# Tuning a nanobody against an archaeal nucleotidyltransferase domain

The target is an archaeal protein containing a polymerase beta nucleotidyltransferase domain: MSVNNIQFTKTEIIILKFIFKHFKERYNARKIAKKLDLNHAHTNKLCNLLSKKNLLTKKYIGNSIYYKFKYNDEFAIGFIRYILSLEINYFPKWHKVLLYNLNKFNDLIEFGCIFGSSIVNSNFNDIDVFLIYDKKNVKKIKNIKKEIMVSGLVDKPIRYVEITSLDFDKNIDDPIFYNIFSKNIIFYNPKKYVELVIKWLN

The starting nanobody: QVQLQESGGGLVQAGGSLRLSCKASGITSSWYRRTWYRQAPGKERELVALIMSEMLRYTVDSVKGRFTISRDNVQNTVYLEMNNLKPEDTAVYYCNARLRGRKLEYWGQGTQVTVSS

Predicted complex (target, then binder):
């Protein structure tokens, strides 16, 4: 991937997204490598390269270097927003039918993502979907959920976790939302996701 | 003073059902997070289910499809409907409430659920 003669490997992008989404954490290269099942030495090299590209900050704690995304940098924010907008295009083929059905929500929601075991484990029993939407759309959302269920096109049950925009703003500090925001695949409005992460940190 | 009172625990055979209740007193209906936890012998306390706001309900993967959390705002009571119980569900079940805008959590004394084979 290249932007104005700046090139990124697939692994750099994986590391960058992981660090961005774990916005409450600060990890060293060993922990990042363990969490992503990557080679430690290579991960250390790539984290250092991402820092030289002005996307990560370093902090020295004892004998270790810890990395965090540059959440206050306009280039870094612009880049991660672009990267996240492409995330769904690299999702496995079995998700195409799921995405077609989830896209029926797009005009009615402020944010939508897939989370839980379905994005981590190939042997999952259901699909967890998180939706944020305005209270005025509750009836329309209910109708779409029923339409998706009745169609039978998605072969695993979908478990919806839903909240209105107002209630989300009042409860953003609840640990459940960090769990959802740190491990997900965004199907709608990665711009909003980035805005919420920045708002959370400020 | 806030008090949480669990009820509905007991001994049940595998495949059976129980309904736990957690009645809260000394609080208003402005509570927005109610939670069930459980602790098996020799293990750490773990989240089971929570209810927040008007619509957000969540259950952990190990019990989803079998356990359902609900709330009666008139009675100020939260329920945990447990179906298809398994021996590994054996634990002391605790209810918890978190006050909005404060760092205060309240715990019930717990109710024992024992699932025999």
């Amino acid at each position: 991937m290249s932007v104005n003669n700046i090139q990124f490997t697939k692994t750099e992008i994986i590391i960058l997204k992981f660090i961005f989404k774990h916005f409450k954490e600060r990890y060293n290269a060993r922990k990042i490598a363990k969490k992503l099942d990557l080679n430690h030495a290579h991960t250390n090299k790539l984290c250092n390269l991402l820092s030289k590209k002005n996307l990560l900050t370093k902090k020295y704690i004892g004998n270790s270097i810890y990395y965090k995304f540059k959440y206050n940098d306009e280039f870094a924010i612009g880049f991660i927003r672009y990267i996240l907008s492409l995330e769904i295009n690299y999702f496995p083929k079995w998700h195409k039918v799921l995405l077609y059905n989830l896209n029926k929500f797009n005009d009615l929601i402020e944010f939508g993502c897939i989370f839980g075991s379905s994005i981590v484990n190939s042997n999952f029993n259901d699909i967890d979907v998180f939706l944020i939407y305005d209270k005025k759309n509750v009836k329309k959302i209910k109708n779409i959920k029923k339409e998706i269920m009745v169609s039978g096109l998605v072969d695993k049950p979908i478990r919806y976790v839903e909240i209105t925009s107002l209630d989300f703003d009042k409860n953003i500090d609840d640990p459940i939302f960090y769990n959802i925001f740190s491990k997900n695949i965004i199907f709608y409005n990665p711009k909003k996701y980035v805005e919420l992460v920045i708002k959370w940190l400020n | 003073q806030v008090q949480l009172q669990e009820s509905g625990g007991g001994l049940v055979q595998a495949g059976g059902s129980l309904r736990l209740s957690c009645k809260a007193s000394g609080i208003t209906s402005s509570w927005y997070r109610r939670t069930w936890y459980r602790q098996a012998p020799g293990k750490e306390r773990e989240l089971v289910a929570l209810i927040m706001s008007e619509m957000l309900r969540y259950t952990v993967d190990s019990v989803k499809g079998r356990f359902t959390i609900s709330r009666d705002n008139v009675q100020n009571t939260v329920y945990l409907e447990m179906n298809n119980l398994k021996p590994e569900d054996t634990a002391v079940y605790y209810c918890n409430a978190r006050l909005r805008g404060r760092k205060l959590e309240y715990w019930g004394q717990g109710t024992q659920v024992t699932v025999s084979s």

Numbering is sequential along each chain, with no antibody scheme. Every residue named from 115 upward is the target's, and all lower ones are the binder's.

At the site, strand residues Val161 and Ile163 and helix residues Ile176 and Phe177 form a hydrophobic patch, bordered by charged groups including Asp128, Arg159, Lys170 and Asp174. The binder's CDR2 covers the patch, with CDR1, CDR3 and some framework at the edges.

All structures and outcomes here are computed, so real binding may differ. Each round is compared with the reference, the best design so far.

## Round 1: M52Y

Q: Met52, in CDR2, lies against the target's Asn171, Asp174 and Phe177. Does M52Y make a better binder than the reference?

A: No, it is predicted to be far poorer. The model cannot place this variant reliably. A rigid, bulky ring probably does not fit where flexible methionine does.

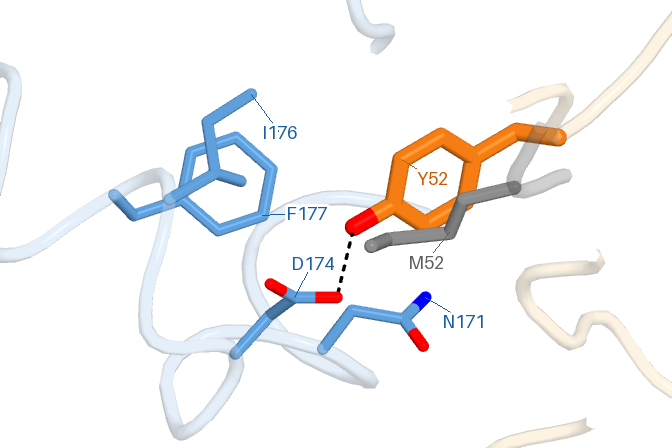
M52Y beside Asn171, Asp174, Ile176 and Phe177, with the old side chain gray, the new one orange and target residues blue. Only one of the repeated predictions is pictured each time, with dashes for its possible hydrogen bonds; a bond that most other predictions lack is treated as absent in the text.

## Round 2: L56E

Q: Leu56, also in CDR2, rests on Val161, Ile163 and Phe177. Which better describes L56E, stronger or weaker?

A: Much weaker, by prediction, with no trustworthy binding arrangement. Burying a carboxylate among hydrophobic side chains likely costs its hydration and offers nothing in return.

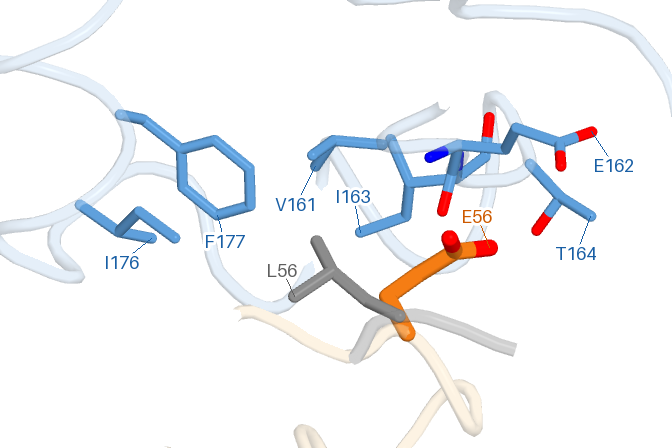
L56E laid onto the earlier design's pose, near Val161, Ile163, Ile176 and Phe177.

## Round 3: R100P

Q: Arg100, in CDR3, sits near the target's Lys170, another positive charge. Is R100P a poorer binder?

A: No, it is predicted to bind better and becomes the reference. Pro100 only grazes Lys170 and Asn171, so the gain probably comes from removing repulsion, and perhaps from stiffening the loop.

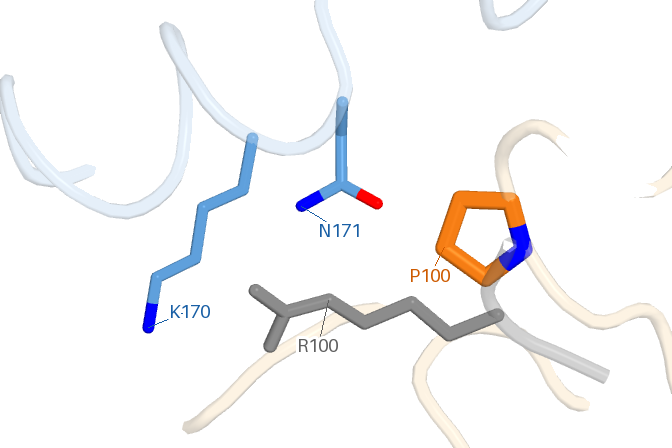
R100P beside Lys170 and Asn171.

## Round 4: L56S + Y58W

Q: Leu56 covers the hydrophobic patch, and its CDR2 neighbour Tyr58 meets Arg159 and Ile176. True or false: L56S + Y58W binds less tightly.

A: True, and the predicted loss is large. No dependable complex emerges. Serine may leave the patch uncovered or tryptophan may crowd its neighbours; the pair cannot tell us which.

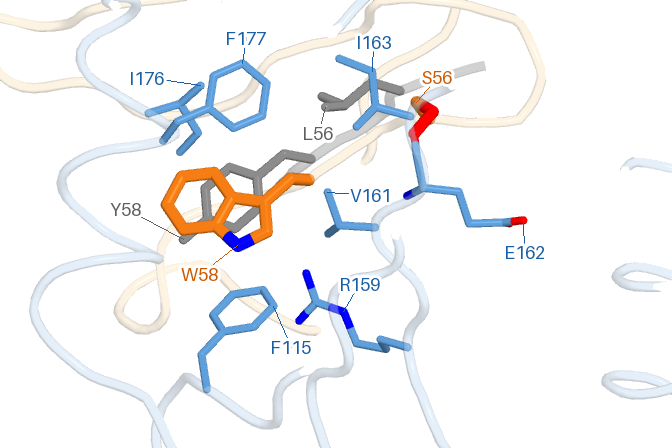
L56S + Y58W near Arg159, Val161, Ile163, Ile176 and Phe177.

## Round 5: Y58F + P100L

Q: Tyr58 leans on Arg159 and Ile176, while Pro100 brushes Lys170 and Asn171. Would you expect Y58F + P100L to improve on the reference?

A: It is predicted to be far poorer, and its position on the target is uncertain. Losing the tyrosine hydroxyl or the proline's rigidity could matter, but the contacts do not explain so large a drop.

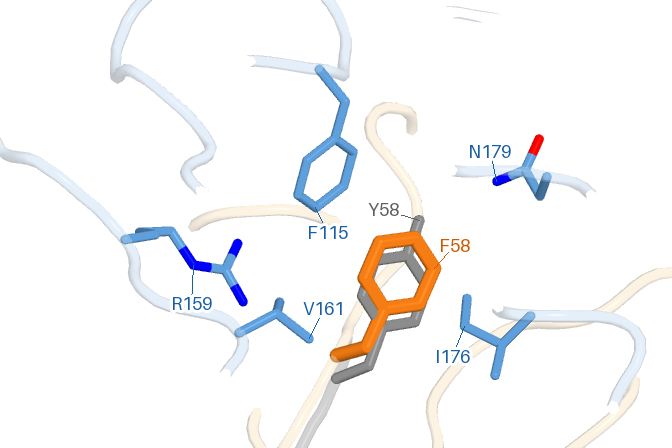
Y58F near Phe115, Arg159, Val161 and Ile176.

## Round 6: M55L + L56F

Q: In CDR2, Met55 touches Tyr133, Glu162, Ile163 and Thr164, and Leu56 touches Val161, Ile163 and Phe177. Is M55L + L56F stronger or weaker?

A: Stronger, in the prediction, so both swaps join Pro100 in the reference. Phe56 keeps leucine's partners, adds Phe130, Ile176 and Ile180, and makes a backbone-to-backbone hydrogen bond with Glu162. Leu55 gives up Ile163, and Tyr58 leaves Arg159. The larger ring plausibly fills the patch better, though neither swap is tested alone.

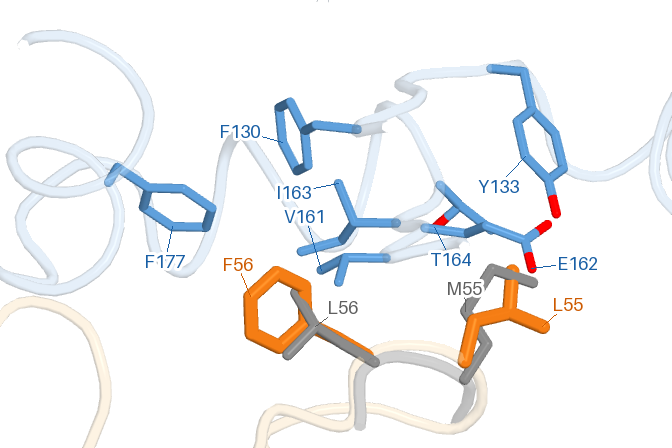
M55L + L56F among Phe130, Tyr133, Val161, Glu162, Ile163 and Phe177.

## Round 7: F56L + Y58F

Q: Phe56 spans the patch, and Tyr58 now lies against Phe115 and Ile176. Is F56L + Y58F a poorer binder?

A: Yes, far poorer by prediction. Leu56 retains the backbone bond to Glu162 but loses Phe130, Ile176 and Ile180, while Phe58 trades its partners for Arg159. Thinner hydrophobic coverage is a likely cause, and either swap may contribute.

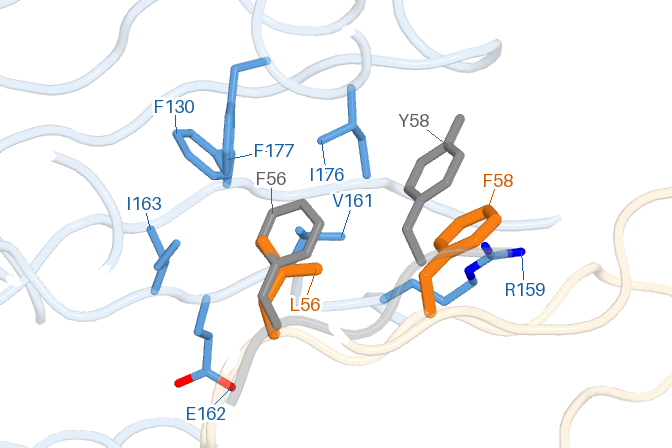
F56L + Y58F near Phe130, Arg159, Val161, Ile163, Ile176 and Phe177.

## Round 8: P100K

Q: Pro100 now rests against the target's Asn171. True or false: P100K binds less tightly.

A: True, the model expects weaker binding. Lys100 puts a positive charge back beside Lys170, and contacts shift elsewhere, with Met52 leaving Asn171 and Ser53 leaving Asp167. This supports the repulsion inferred in round 3.

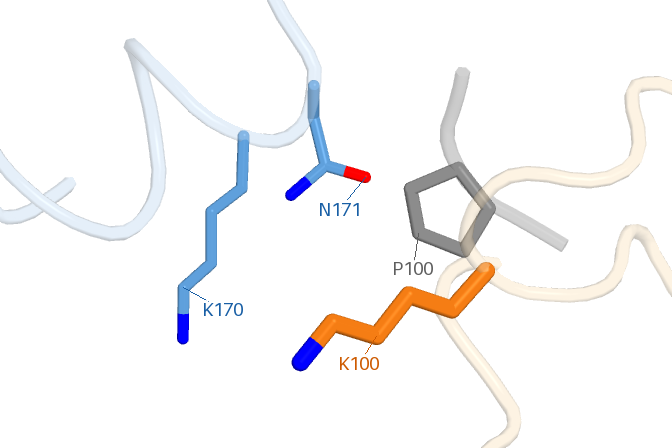
P100K beside Lys170 and Asn171.

## Round 9: T59A

Q: Thr59, in CDR2, hydrogen-bonds to the target's Arg159, partly through backbone. Does T59A give a better binder?

A: No, the two are predicted to be on par, and Thr59 stays. Ala59 has no lasting contact with the target. The lost bonds probably contribute little, as often happens where water can replace a polar partner.

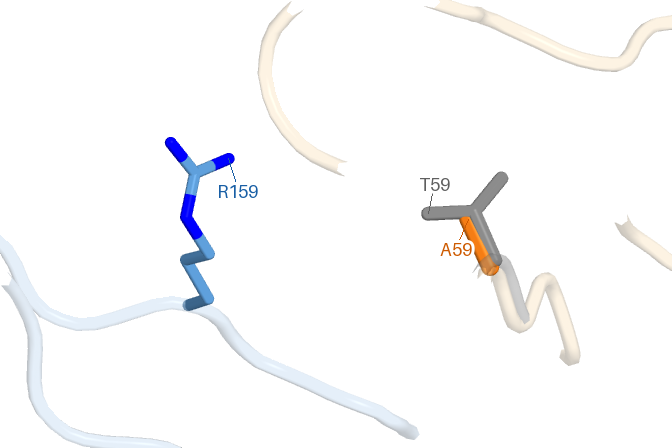
T59A beside Arg159.

## Round 10: L50A + G101I

Q: Leu50, in CDR2, contacts Ile176, and Gly101, in CDR3, skims Lys170 and Asp173. Stronger or weaker with L50A + G101I?

A: Neither; predicted binding is equivalent, and the reference stands. Ala50 scarcely reaches Ile176, and Ile101 finds no steady partner. Unless the effects cancel, Leu50 seems dispensable and a hydrophobic group at 101 adds little.

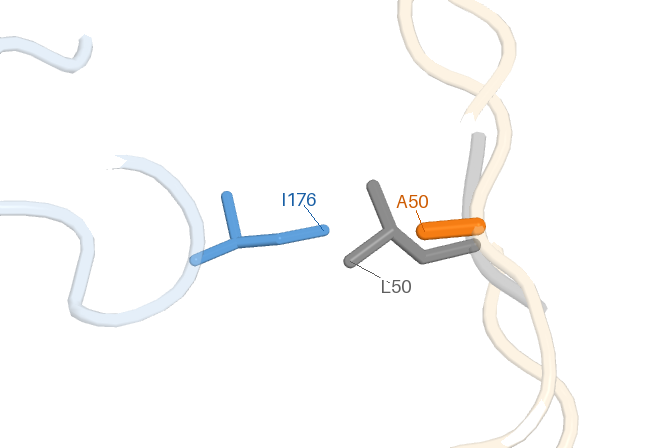
L50A beside Ile176.

## Round 11: Y58R + P100T

Q: Tyr58 sits against Phe115 and Ile176, and Pro100 against Asn171. Is Y58R + P100T a poorer binder?

A: Yes, it is predicted to be poorer. Arg58 touches Phe115 and Val161 and forms a salt bridge with Asp128, but loses Ile176 and approaches the positive Arg159. Thr100 meets Lys170, while Met52 and Ser53 shed contacts. The new bridge apparently cannot pay for all this.

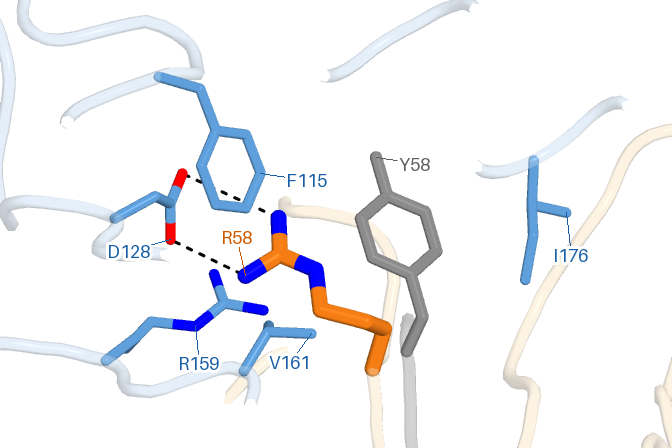
Y58R among Phe115, Asp128, Arg159, Val161 and Ile176.

## Round 12: F56Y

Q: Phe56 is surrounded by Phe130, Val161, Ile163, Ile176, Phe177 and Ile180. True or false: F56Y binds less tightly.

A: True, with a large predicted loss and no reliable placement. Tyrosine adds only a hydroxyl, which suggests a snug, nonpolar pocket lacking either room or a hydrogen-bond partner for it.

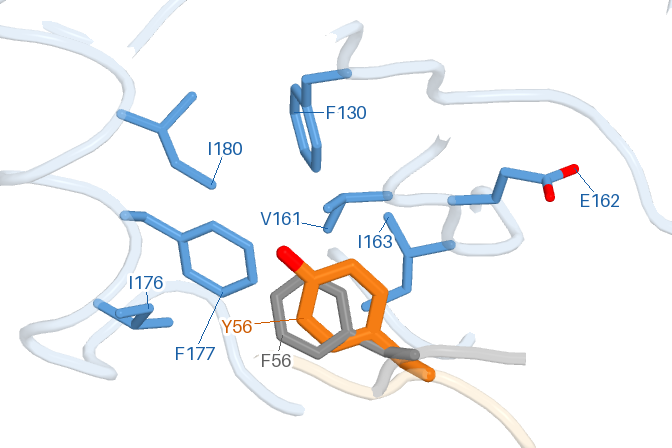
F56Y laid onto the earlier design's pose, among Phe130, Val161, Ile163, Ile176, Phe177 and Ile180.

## Round 13: E54Y + P100W

Q: Glu54, in CDR2, just reaches Asp167, and Pro100 touches Asn171. Is E54Y + P100W an improvement?

A: No, the prediction is for poorer binding. Tyr54 meets Lys135, and Trp100 lies against Lys170 and hydrogen-bonds to its backbone. However, Arg33 loses its packing with Asp174, Leu50 with Ile176, and Phe56 with Phe130. Bulk at the rim may pull the binder off its central contacts.

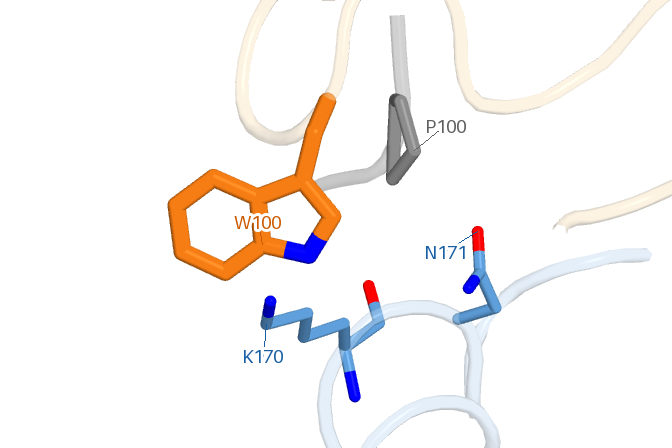
P100W beside Lys170 and Asn171.

## Round 14: L55Y + F56R

Q: Leu55 contacts Tyr133, Glu162 and Thr164, while Phe56 fills the pocket. Which describes L55Y + F56R, stronger or weaker?

A: Far weaker, as modelled, with no credible docking. Given rounds 2 and 12, a charge at 56 is the likely culprit, though Tyr55 cannot be judged separately.

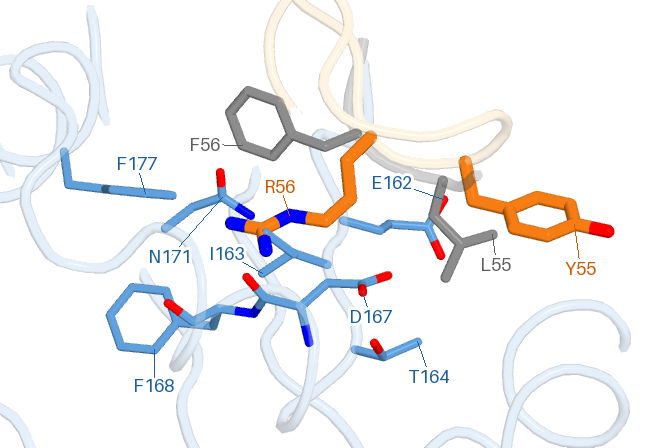
L55Y + F56R laid onto the earlier design's pose, near Glu162, Ile163, Thr164 and Phe177.

## Round 15: G101Y + R102K

Q: In CDR3, Gly101 lightly touches Lys170 and Asp173, and Arg102 has no regular partner. Is G101Y + R102K a poorer binder?

A: No, it is predicted to be equivalent, and neither swap is kept. Tyr101 rests on Lys170 and hydrogen-bonds to its backbone, Pro100 loses Asn171, and Lys102 stays unengaged. The gain and loss may simply balance.

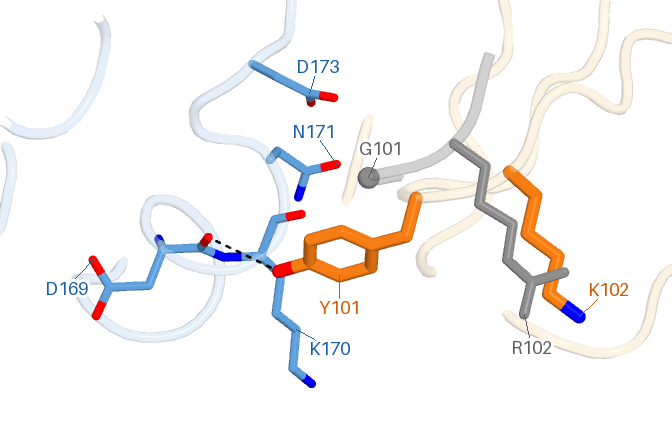
G101Y + R102K near Asp169, Lys170, Asn171 and Asp173.

## Round 16: F56V + Y58W

Q: Phe56 occupies the pocket, with Tyr58 alongside on Phe115 and Ile176. True or false: F56V + Y58W binds less tightly.

A: True, much less tightly by prediction, and the model settles on no clear complex. Valine is hydrophobic but probably too short for the pocket. Trp58, also present in round 4, may share the blame.

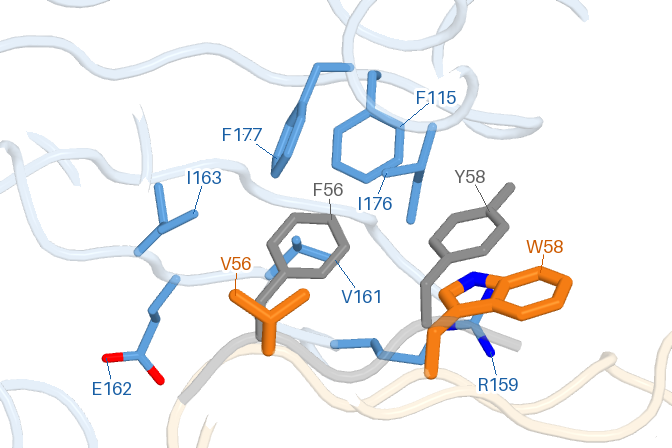
F56V + Y58W near Phe115, Val161, Ile163, Ile176 and Phe177.

## Round 17: M52L + G101R

Q: Met52 lies against Asn171, Asp174 and Phe177, and Gly101 grazes Lys170 and Asp173. Does M52L + G101R beat the reference?

A: Yes, it is predicted to bind better and becomes the reference. Leu52 keeps all of methionine's partners, and Arg101 forms a salt bridge with Asp173. That bridge is an appealing explanation, since isoleucine and tyrosine at 101 bring no net gain in their pairs, but Leu52 may also help.

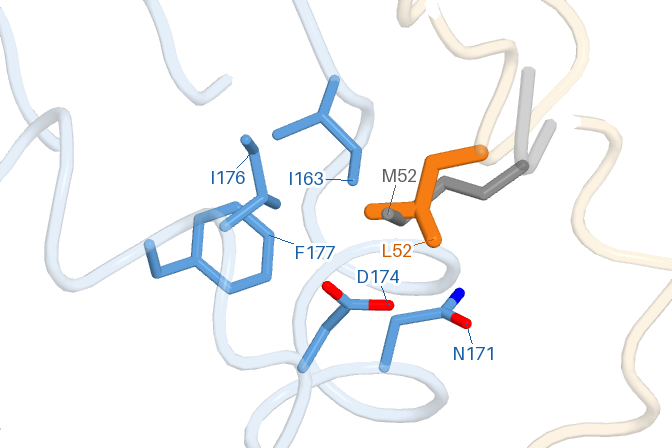
M52L near Ile163, Asn171, Asp174, Ile176 and Phe177.

## What this target wants from a binder

The best design overall carries M52L + M55L + L56F + R100P + G101R. It has a confidently modelled interface and is predicted to bind far better than the start.

Its sequence: QVQLQESGGGLVQAGGSLRLSCKASGITSSWYRRTWYRQAPGKERELVALILSELFRYTVDSVKGRFTISRDNVQNTVYLEMNNLKPEDTAVYYCNARLPRRKLEYWGQGTQVTVSS

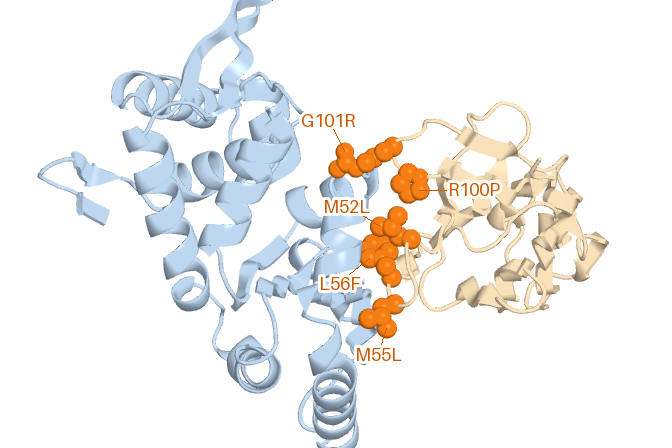
The final complex, with the target pale blue, the binder pale orange and side chains that differ from the start as orange spheres.

The predictions favor a hydrophobic CDR2 centred on Phe56, which fills the target's pocket and pairs its backbone with Glu162. Every variant with a smaller, polar or charged residue there fares worse, even tyrosine. Position 52 suits leucine or methionine, and leucine serves at 55. Tyr58, against Ile176, looks worth keeping, although its replacements all come with a second swap. Leu50 and Thr59 appear more forgiving.

At the rim, the predictions favor positive side chains facing the target's acids: Arg33 and Arg98 with Asp174, Arg101 with Asp173, and framework Lys64 with Asp128. Placement matters, because position 100, beside Lys170, does best with proline.

The models argue against a positive charge at 100, tyrosine at 52, any polar group in the pocket, and bulky rim residues that gain contacts at the centre's expense.